Client: What surface does my minibinder cover on this DUF3368 domain-containing protein from Cyanobacteriota?

Target: MIVVSDTSPLGSLALVDHVGLLQKIYSTVIIPEIVADELAAAQETRIQQLLTLEWIQVQPLSNITVAETLQQARRLDPGEAHAIVLAIQIKADELLIDERLGRREAKRYGLPVVGLLGVLLIAKQRTLIPKVQPIMDALVNQAGFRVSPQLYQRVLALSQEA

Starting binder: DDEDRRELRRLLRRLRRLAERDPDMRILYRRVTEDGFSLRDFRRAAVEFVDSGRADPNSPESLIFLLYLVEDEDDEEEE

Here is the predicted structure of the unmutated complex.
């Protein structure tokens, strides 16, 4: 399985000490160089230290101009634009991306997007975590993750916790 | 419109594949196979299925598919 990630899913999971779920689910996560730069520039040490994880691998884009054009044309953050283009380049099976604009753009290209809520549901289904709700609450309270009351309840229904 | 129809066909193909291995996806598939069924109708059927509490998909792929259908709040009048 080939998985590419944007910055935000990695950073958010690091802030709640659950980034290890990605290794257990995906084995290896690939990031573009600019995502690595964004992680290195973060003020939070736990985020910076993600670059020491051997299962997070940096891979260059074959054509940075395509990513820069997409970024400007669609007003995407650099990490989002580069992650989308890298996912297309290497024919990734999934793209980890949480920001609304980036997710919509990735879907236009037919990329199989997965967000943090998807990662938590997979983790519960594989018995890697006992419950989704405490981690979802930690993401909201500690990582600035936003989820509507309706989606919150739907996630609990899908995880059999409602 | 043309983009919506293309997405609906793509989602129905994915749902049909999931339904081969997942009884819960078969339930959803039966609800949404009518001609003229819109993308909005499809998402509504998925939301109703999930909100009922009966959905218990048996694979990560089925979970992600249902989550994809119910998490797209930008088609709703919440703003």
């Amino acid at each position: 399985m080939i998985v590419v990630s944007d910055t935000s899913p990695l950073g958010s999971l690091a802030l709640v000490d659950h980034v290890g779920l990605l290794q257990k689910i995906y084995s290896t996560v690939i990031i573009p160089e600019i995502v690595a730069d964004e992680l290195a520039a973060a003020q939070e040490t736990r985020i910076q230290q993600l670059l020491t994880l051997e299962w997070i691998q940096v891979q260059p884009l074959s054509n940075i101009t395509v990513a820069e054009t997409l970024q400007q044309a669609r007003r995407l953050d650099p990490g989002e634009a580069h992650a989308i283009v890298l996912a297309i380049q290497i024919k990734a099976d999934e793209l980890l991306i949480d920001e609304r604009l980036g997710r919509r753009e990735a879907k236009r290209y037919g990329l199989p997007v997965v967000g943090l809520l998807g990662v938590l549901l997979i983790a519960k289904q594989r018995t890697l975590i006992p419950k989704v709700q405490p981690i979802m609450d930690a993401l909201v309270n500690q990582a600035g993750f936003r989820v509507s009351p309706q989606l919150y309840q739907r996630v609990l229904a899908l995880s059999q916790e409602a | 419109d043309d983009e919506d129809r293309r997405e609906l066909r793509r989602l129905l193909r994915r749902l049909r594949r999931l339904a081969e291995r997942d009884p819960d996806m078969r339930i959803l598939y039966r609800r949404v196979t009518e001609d003229g069924f819109s993308l909005r109708d499809f998402r509504r059927a998925a939301v109703e299925f999930v909100d009922s509490g009966r959905a218990d998909p048996n694979s990560p792929e089925s979970l992600i598919f249902l989550l994809y259908l119910v998490e797209d709040e930008d088609d709703e009048e919440e703003e």

Consultant: It covers a hydrophobic patch, including target L117, L121, I122 and L158, bordered by the positively charged R103, K107 and R154. The binder's third and fourth helices supply most of the contacts. All structures and binding outcomes here come from computation, not measurement. Each design is compared with the parent, the best so far, and its changes are discarded unless it becomes the new parent.

Client: What do V50W and A55N do? Binder V50 rests against target R154 and L158, and A55 makes a backbone hydrogen bond to target Q160.

Consultant: Predicted affinity falls sharply, and the binder has no reliable placement. Tryptophan may be too bulky for the valine's space, though A55N could contribute.

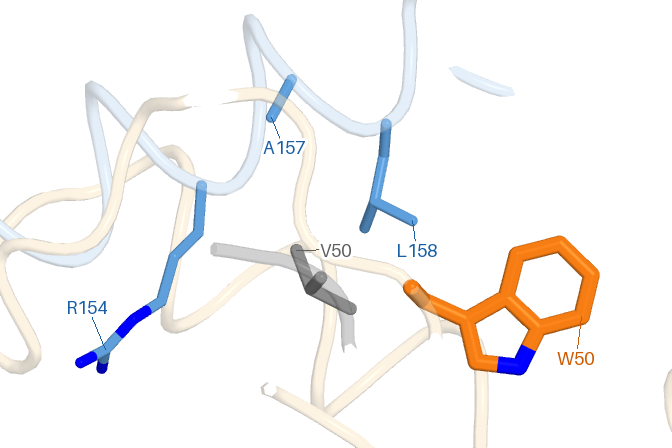
V50W laid onto the parent's pose near target R154 and L158, with the old side chain gray, the new one orange and target residues blue. Dashes in these pictures mark polar contacts in a single prediction; only those that persist from model to model count as bonds in the text.

Client: How about I64D with E79L? I64 touches target V114 and I122, while E79 grazes target R100.

Consultant: This is a much poorer predicted binder. D64 sits near target E94, and L79 makes no lasting contact. A negative charge beside hydrophobic residues and another acid is the likely problem.

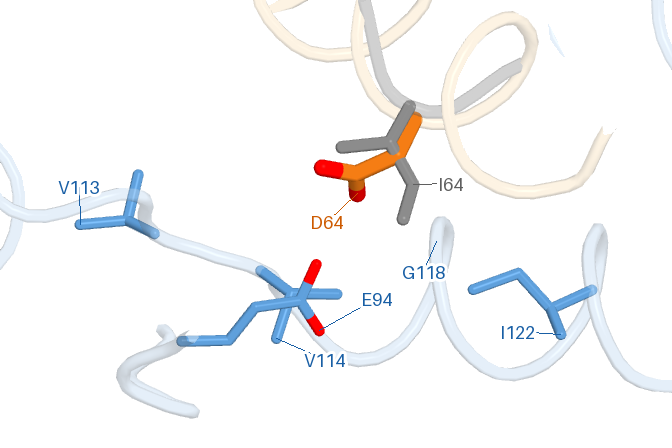
I64D with target E94, V114 and I122.

Client: And L67A with E71Q? L67 lies against target L117, L121 and L158. E71 forms a salt bridge with target R103 and touches L151.

Consultant: Predicted affinity rises, and this becomes the parent. A67 only brushes target G118, L121 and L158, while Q71 rests on R103. Elsewhere, binder E7 gains contact with target K107, Y68 with V113, and D75 with R100. A smaller side chain at 67 may let the helix settle differently, but neither change is isolated.

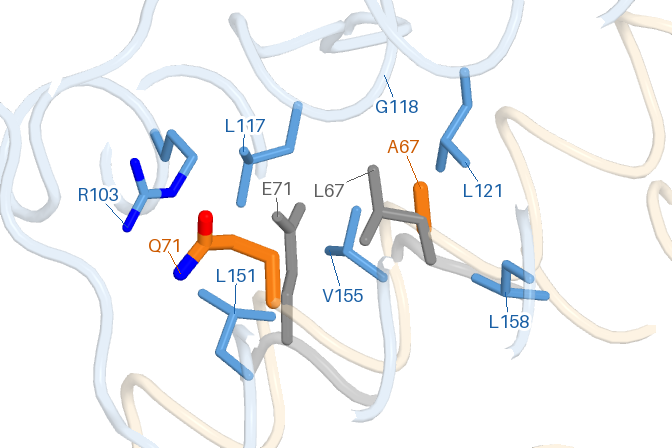
L67A and E71Q with target R103, L117, L121, L151 and L158.

Client: What about E7L and V50P, where E7 touches target K107 and V50 meets target R154 and L158?

Consultant: The calculation strongly disfavors them and finds no dependable pose. Proline could disrupt the third helix, and leucine removes a charge that complements K107.

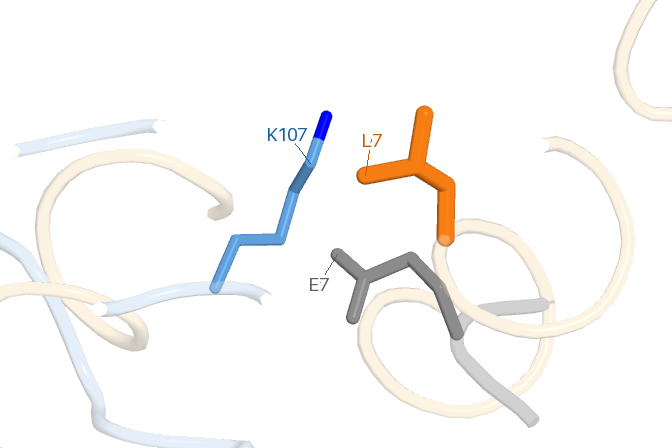
E7L laid onto the parent's pose beside target K107.

Client: Take Y68F with D75S. Y68 contacts target K107 and V113, while D75 touches target R100 and pairs with the charge of R103.

Consultant: The pair is predicted to destabilize the complex greatly. F68 keeps the tyrosine's partners. S75 still touches R100, but offers R103 a hydrogen bond in place of the salt bridge. Losing that charge is a plausible cause, though the tyrosine's hydroxyl goes too.

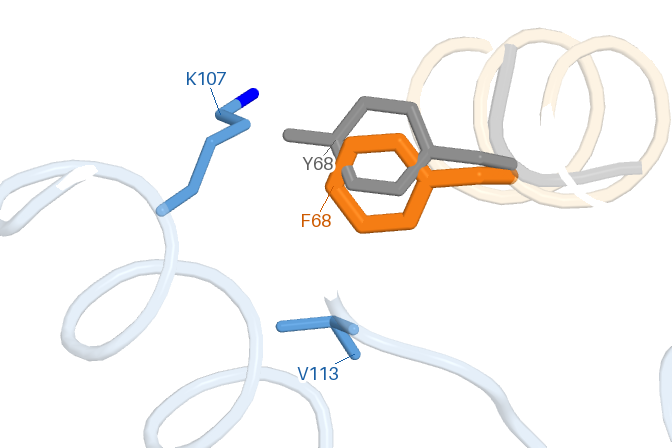
Y68F with target K107 and V113.

Client: What if L63, which touches target Q125, changes to L63I, and D75N replaces the acid beside target R100 and R103?

Consultant: That design is predicted to bind far worse. I63 keeps Q125 and adds target L121, while N75 retains only R100. Asparagine is close to aspartate in size, which points toward charge, although isoleucine's branching may also suit the helix less well.

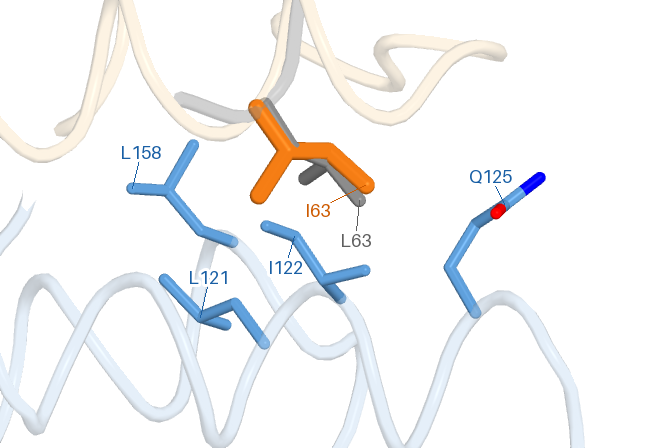
L63I with target L121 and Q125.

Client: How do D51N and V70I fare? Both old residues lie against target R154, and D51 forms a salt bridge with it.

Consultant: Predicted affinity drops steeply, with no trustworthy pose. Neutralizing D51 may remove an anchor, or the larger isoleucine may crowd the arginine.

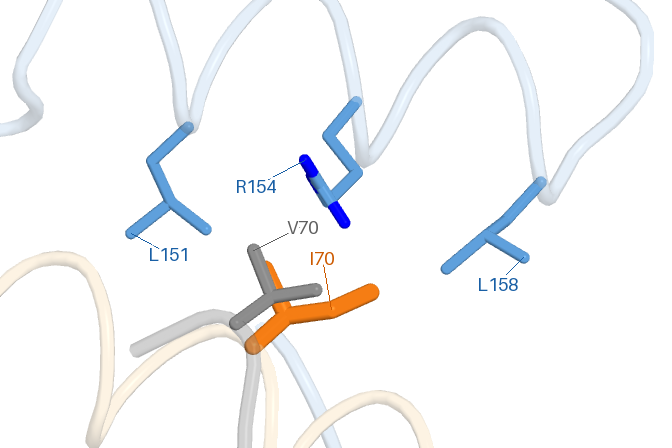
V70I with target L151, R154 and L158.

Client: Consider R10F with Q71L. R10 hydrogen-bonds to the backbone of target K107 and touches G110, and Q71 rests on target R103.

Consultant: The result is a far poorer predicted binder. F10 has no stable partner, and L71 instead meets target L151, V155 and L158. Binder V50 and D51 stop packing against R154, and E7 leaves K107. Phenylalanine cannot supply arginine's side-chain hydrogen bond, and leucine may draw the helix toward the hydrophobic patch at its neighbors' expense.

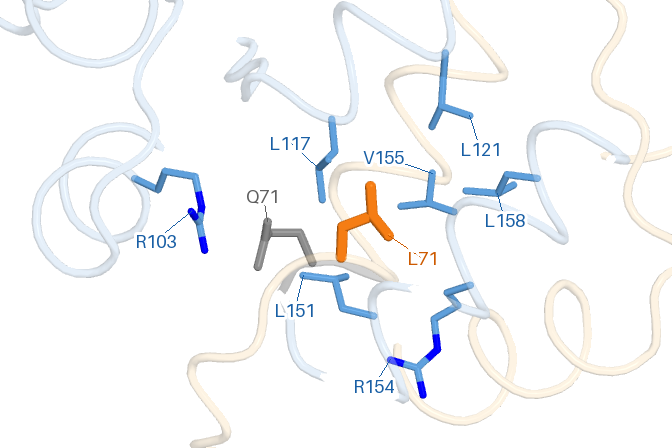
Q71L with target R103, L151, V155 and L158.

Client: And D51R with Q71E? D51 pairs with target R154, and Q71 contacts target R103.

Consultant: These are heavily disfavored by the calculation. E71 regains the starting salt bridge with R103 and the contact with L151. R51 has no persistent contact, and binder A55 loses its hydrogen bond to target Q160. Putting a positive charge where an acid faced R154 probably costs more than E71 can repay.

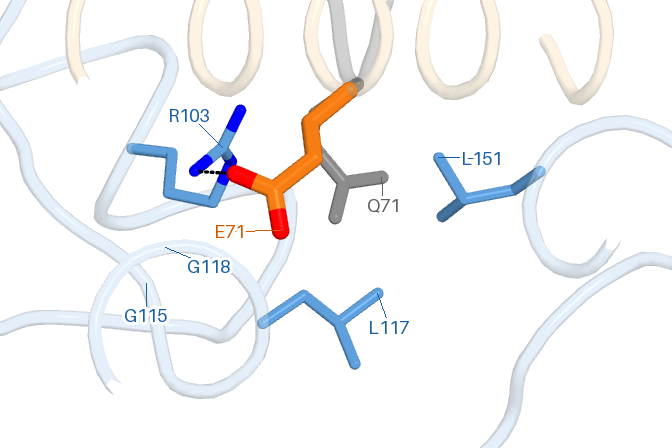
Q71E with target R103 and L151.

Client: What happens with V50A and D75M? V50 contacts target R154 and L158, and D75 contacts target R100 and R103.

Consultant: There is a large fall in predicted affinity. A50 reaches only L158. M75 touches both arginines but cannot form a salt bridge. Binder E7 gains one with target K107, which apparently does not offset the reduced packing and lost charge.

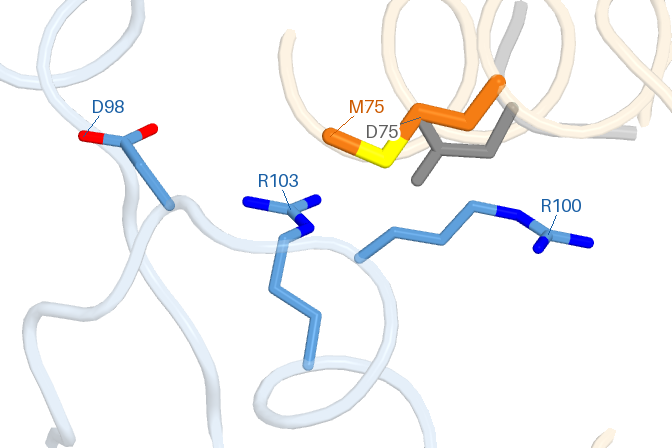
D75M with target R100 and R103.

Client: How about I64A with E79V? I64 sits against target V114 and I122, while E79 touches target R100 and forms a salt bridge with R104.

Consultant: Predicted affinity is essentially unchanged, so the parent stays. A64 just skims I122, and V79 makes no consistent contact. Neither the isoleucine's bulk nor the terminal salt bridge seems essential, unless the effects cancel.

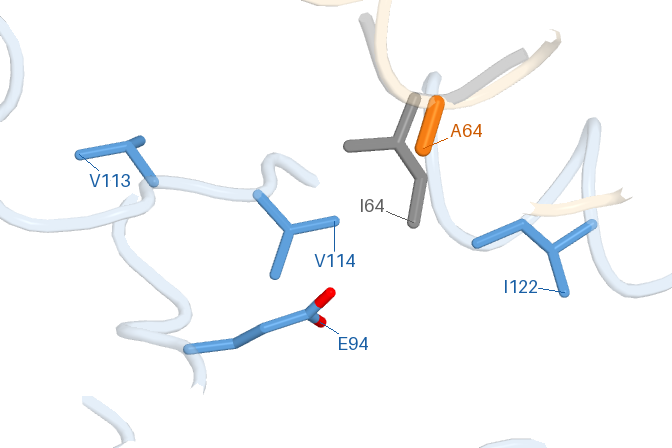
I64A with target V114 and I122.

Client: What about L66V, at a contact with target L158, together with D75N, at the contact with target R100 and R103?

Consultant: This is predicted to bind much worse. V66 still touches L158, and N75 keeps R100 but loses R103. Serine, methionine and asparagine at 75 all accompany large predicted losses. Each comes with another change, but the missing negative charge is the common thread.

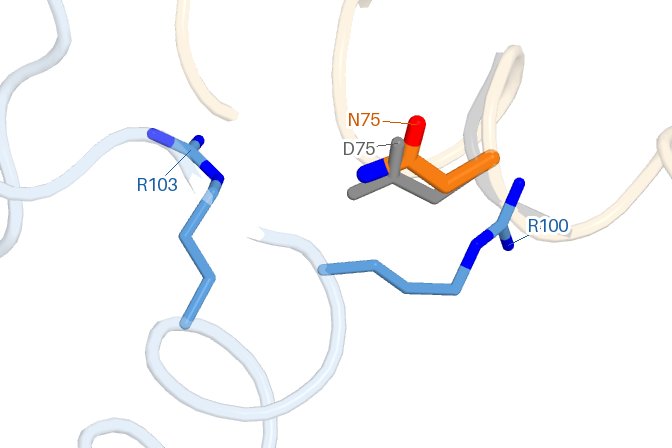
D75N with target R100 and R103.

Client: Suppose D24A accompanies I64A. D24, in the second helix, has no regular target contact, and I64 meets target V114 and I122.

Consultant: The calculation favors this design, and it becomes the parent. A64 rests against I122, while A24 remains without a partner. The contacts do not explain the gain. Since I64A with E79V is neutral, either D24A helps indirectly or E79V masks a benefit of I64A.

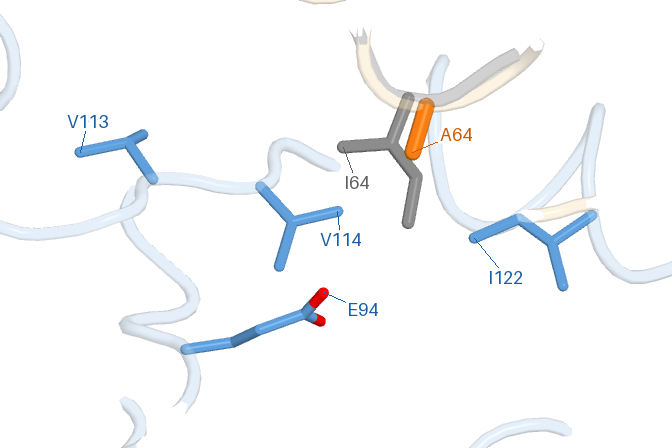
I64A with target V113, V114 and I122.

Client: And A67V with E79D? A67 lightly touches target G118, L121 and L158, and E79 pairs with target R104.

Consultant: Predicted affinity falls. V67 presses against L121, and D79 forms salt bridges with both R100 and R104. However, binder V47 and D51 lose their packing on target R154, and V70 leaves L151. Extra bulk at 67 may hold the helix away, consistent with the earlier predicted gain when leucine gives way to alanine.

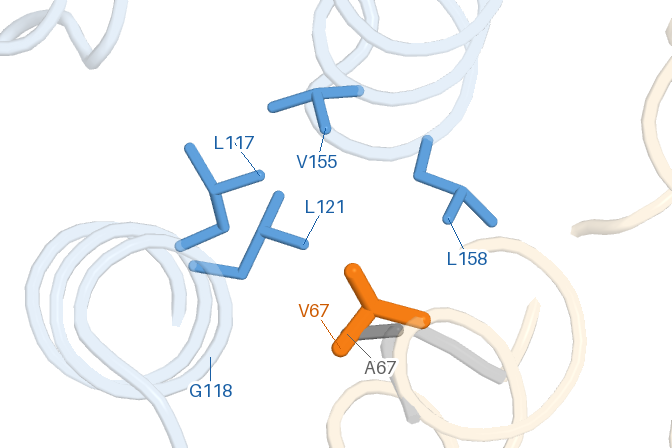
A67V with target G118, L121 and L158.

Client: What of R10F with E78R? R10 engages the backbone of target K107 and touches G110, while E78 brushes target R100.

Consultant: They make a poorer predicted binder. F10 keeps G110 without the hydrogen bond, R78 sits near the like-charged target R146, and binder E76 loses a salt bridge to K107. Both repulsion and the lost polar contacts could contribute.

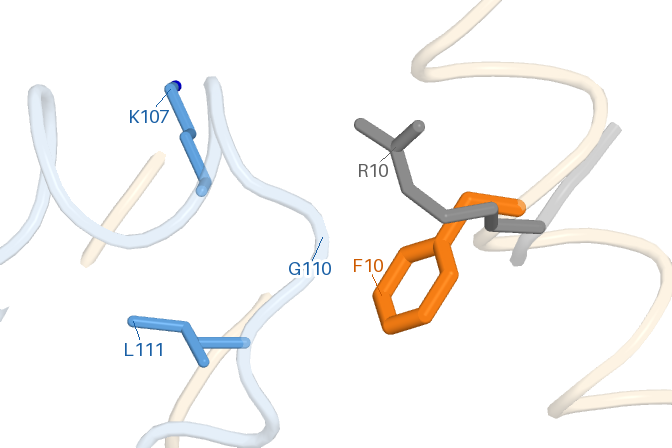
R10F with target K107 and G110.

Client: How do E7N and A64L compare? E7 lies against target K107, and A64 against target I122.

Consultant: They are predicted to destabilize the complex severely. The binder shifts, neither new residue holds a contact, and binder P60 leaves I122. Losing the acid near K107 may matter. Leucine may also fit poorly, but size alone is a weak explanation because isoleucine is tolerated at 64.

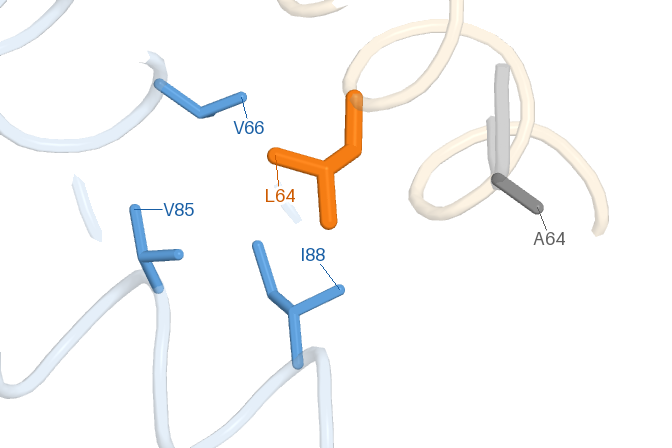
A64L with the old binder laid onto the new pose, showing target V66, V85 and I88.

Client: What about P60G with Y68M? P60 contacts target I122 and Q125, and Y68 contacts target V113.

Consultant: This design is predicted to bind better and becomes the parent. G60 makes a backbone hydrogen bond to Q125, and M68 lies along target K107. Binder A64 gains target G118, Q71 gains L151, and D72 forms a salt bridge with R103, although V47 and D51 lose packing on R154 and L63 leaves L121. Replacing rigid rings with more flexible residues may let the fourth helix seat better, but the credit cannot be divided.

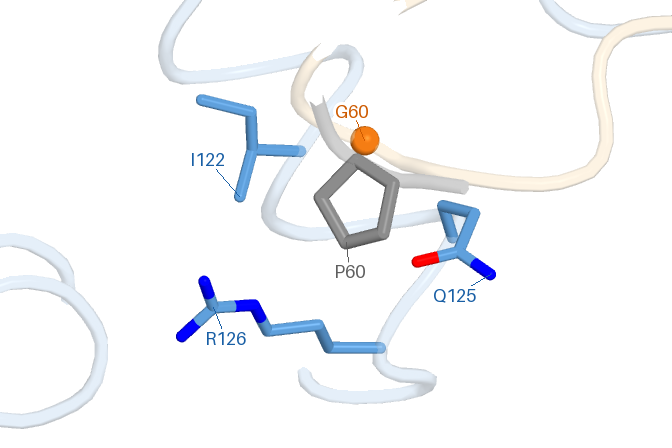
P60G with target I122, Q125 and R126.

Client: Which design is best overall?

Consultant: That last one, carrying D24A, P60G, I64A, L67A, Y68M and E71Q. It is a far better predicted binder than the start, with a confidently modelled interface.

Final binder: DDEDRRELRRLLRRLRRLAERDPAMRILYRRVTEDGFSLRDFRRAAVEFVDSGRADPNSGESLAFLAMLVQDEDDEEEE

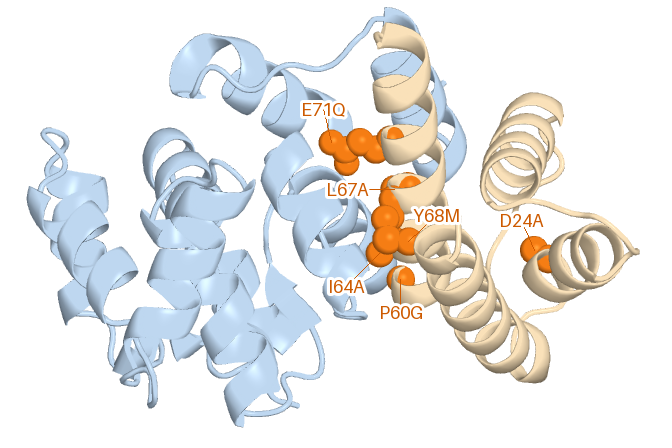
The final complex, with the target pale blue, the binder pale orange and side chains that differ from the start as orange spheres.

Client: So what does this target want from a binder?

Consultant: The predictions favor a fourth helix with small residues facing the hydrophobic patch: glycine at 60 by target Q125, and alanines at 64 and 67 near target G118. Around them, binder V50, L63 and L66 cover target L158, V70 meets R154, flexible M68 lies along K107, and neutral, polar Q71 touches R103 and L151.

At the positive rim, they favor acids, especially binder D51 for target R154 and D75 for R103, supported by D72 and by E7 near K107. Binder R10 supplies a hydrogen bond to the target's backbone.

The calculation disfavors designs that neutralize 7, 51 or 75, replace the valine at 50, put an acid or leucine at 64, enlarge 67, or place phenylalanine at 10 or arginine at 51 or 78. Because the changes come in pairs, these preferences are inferences, best supported where a pattern recurs, as with the negative charge at 75.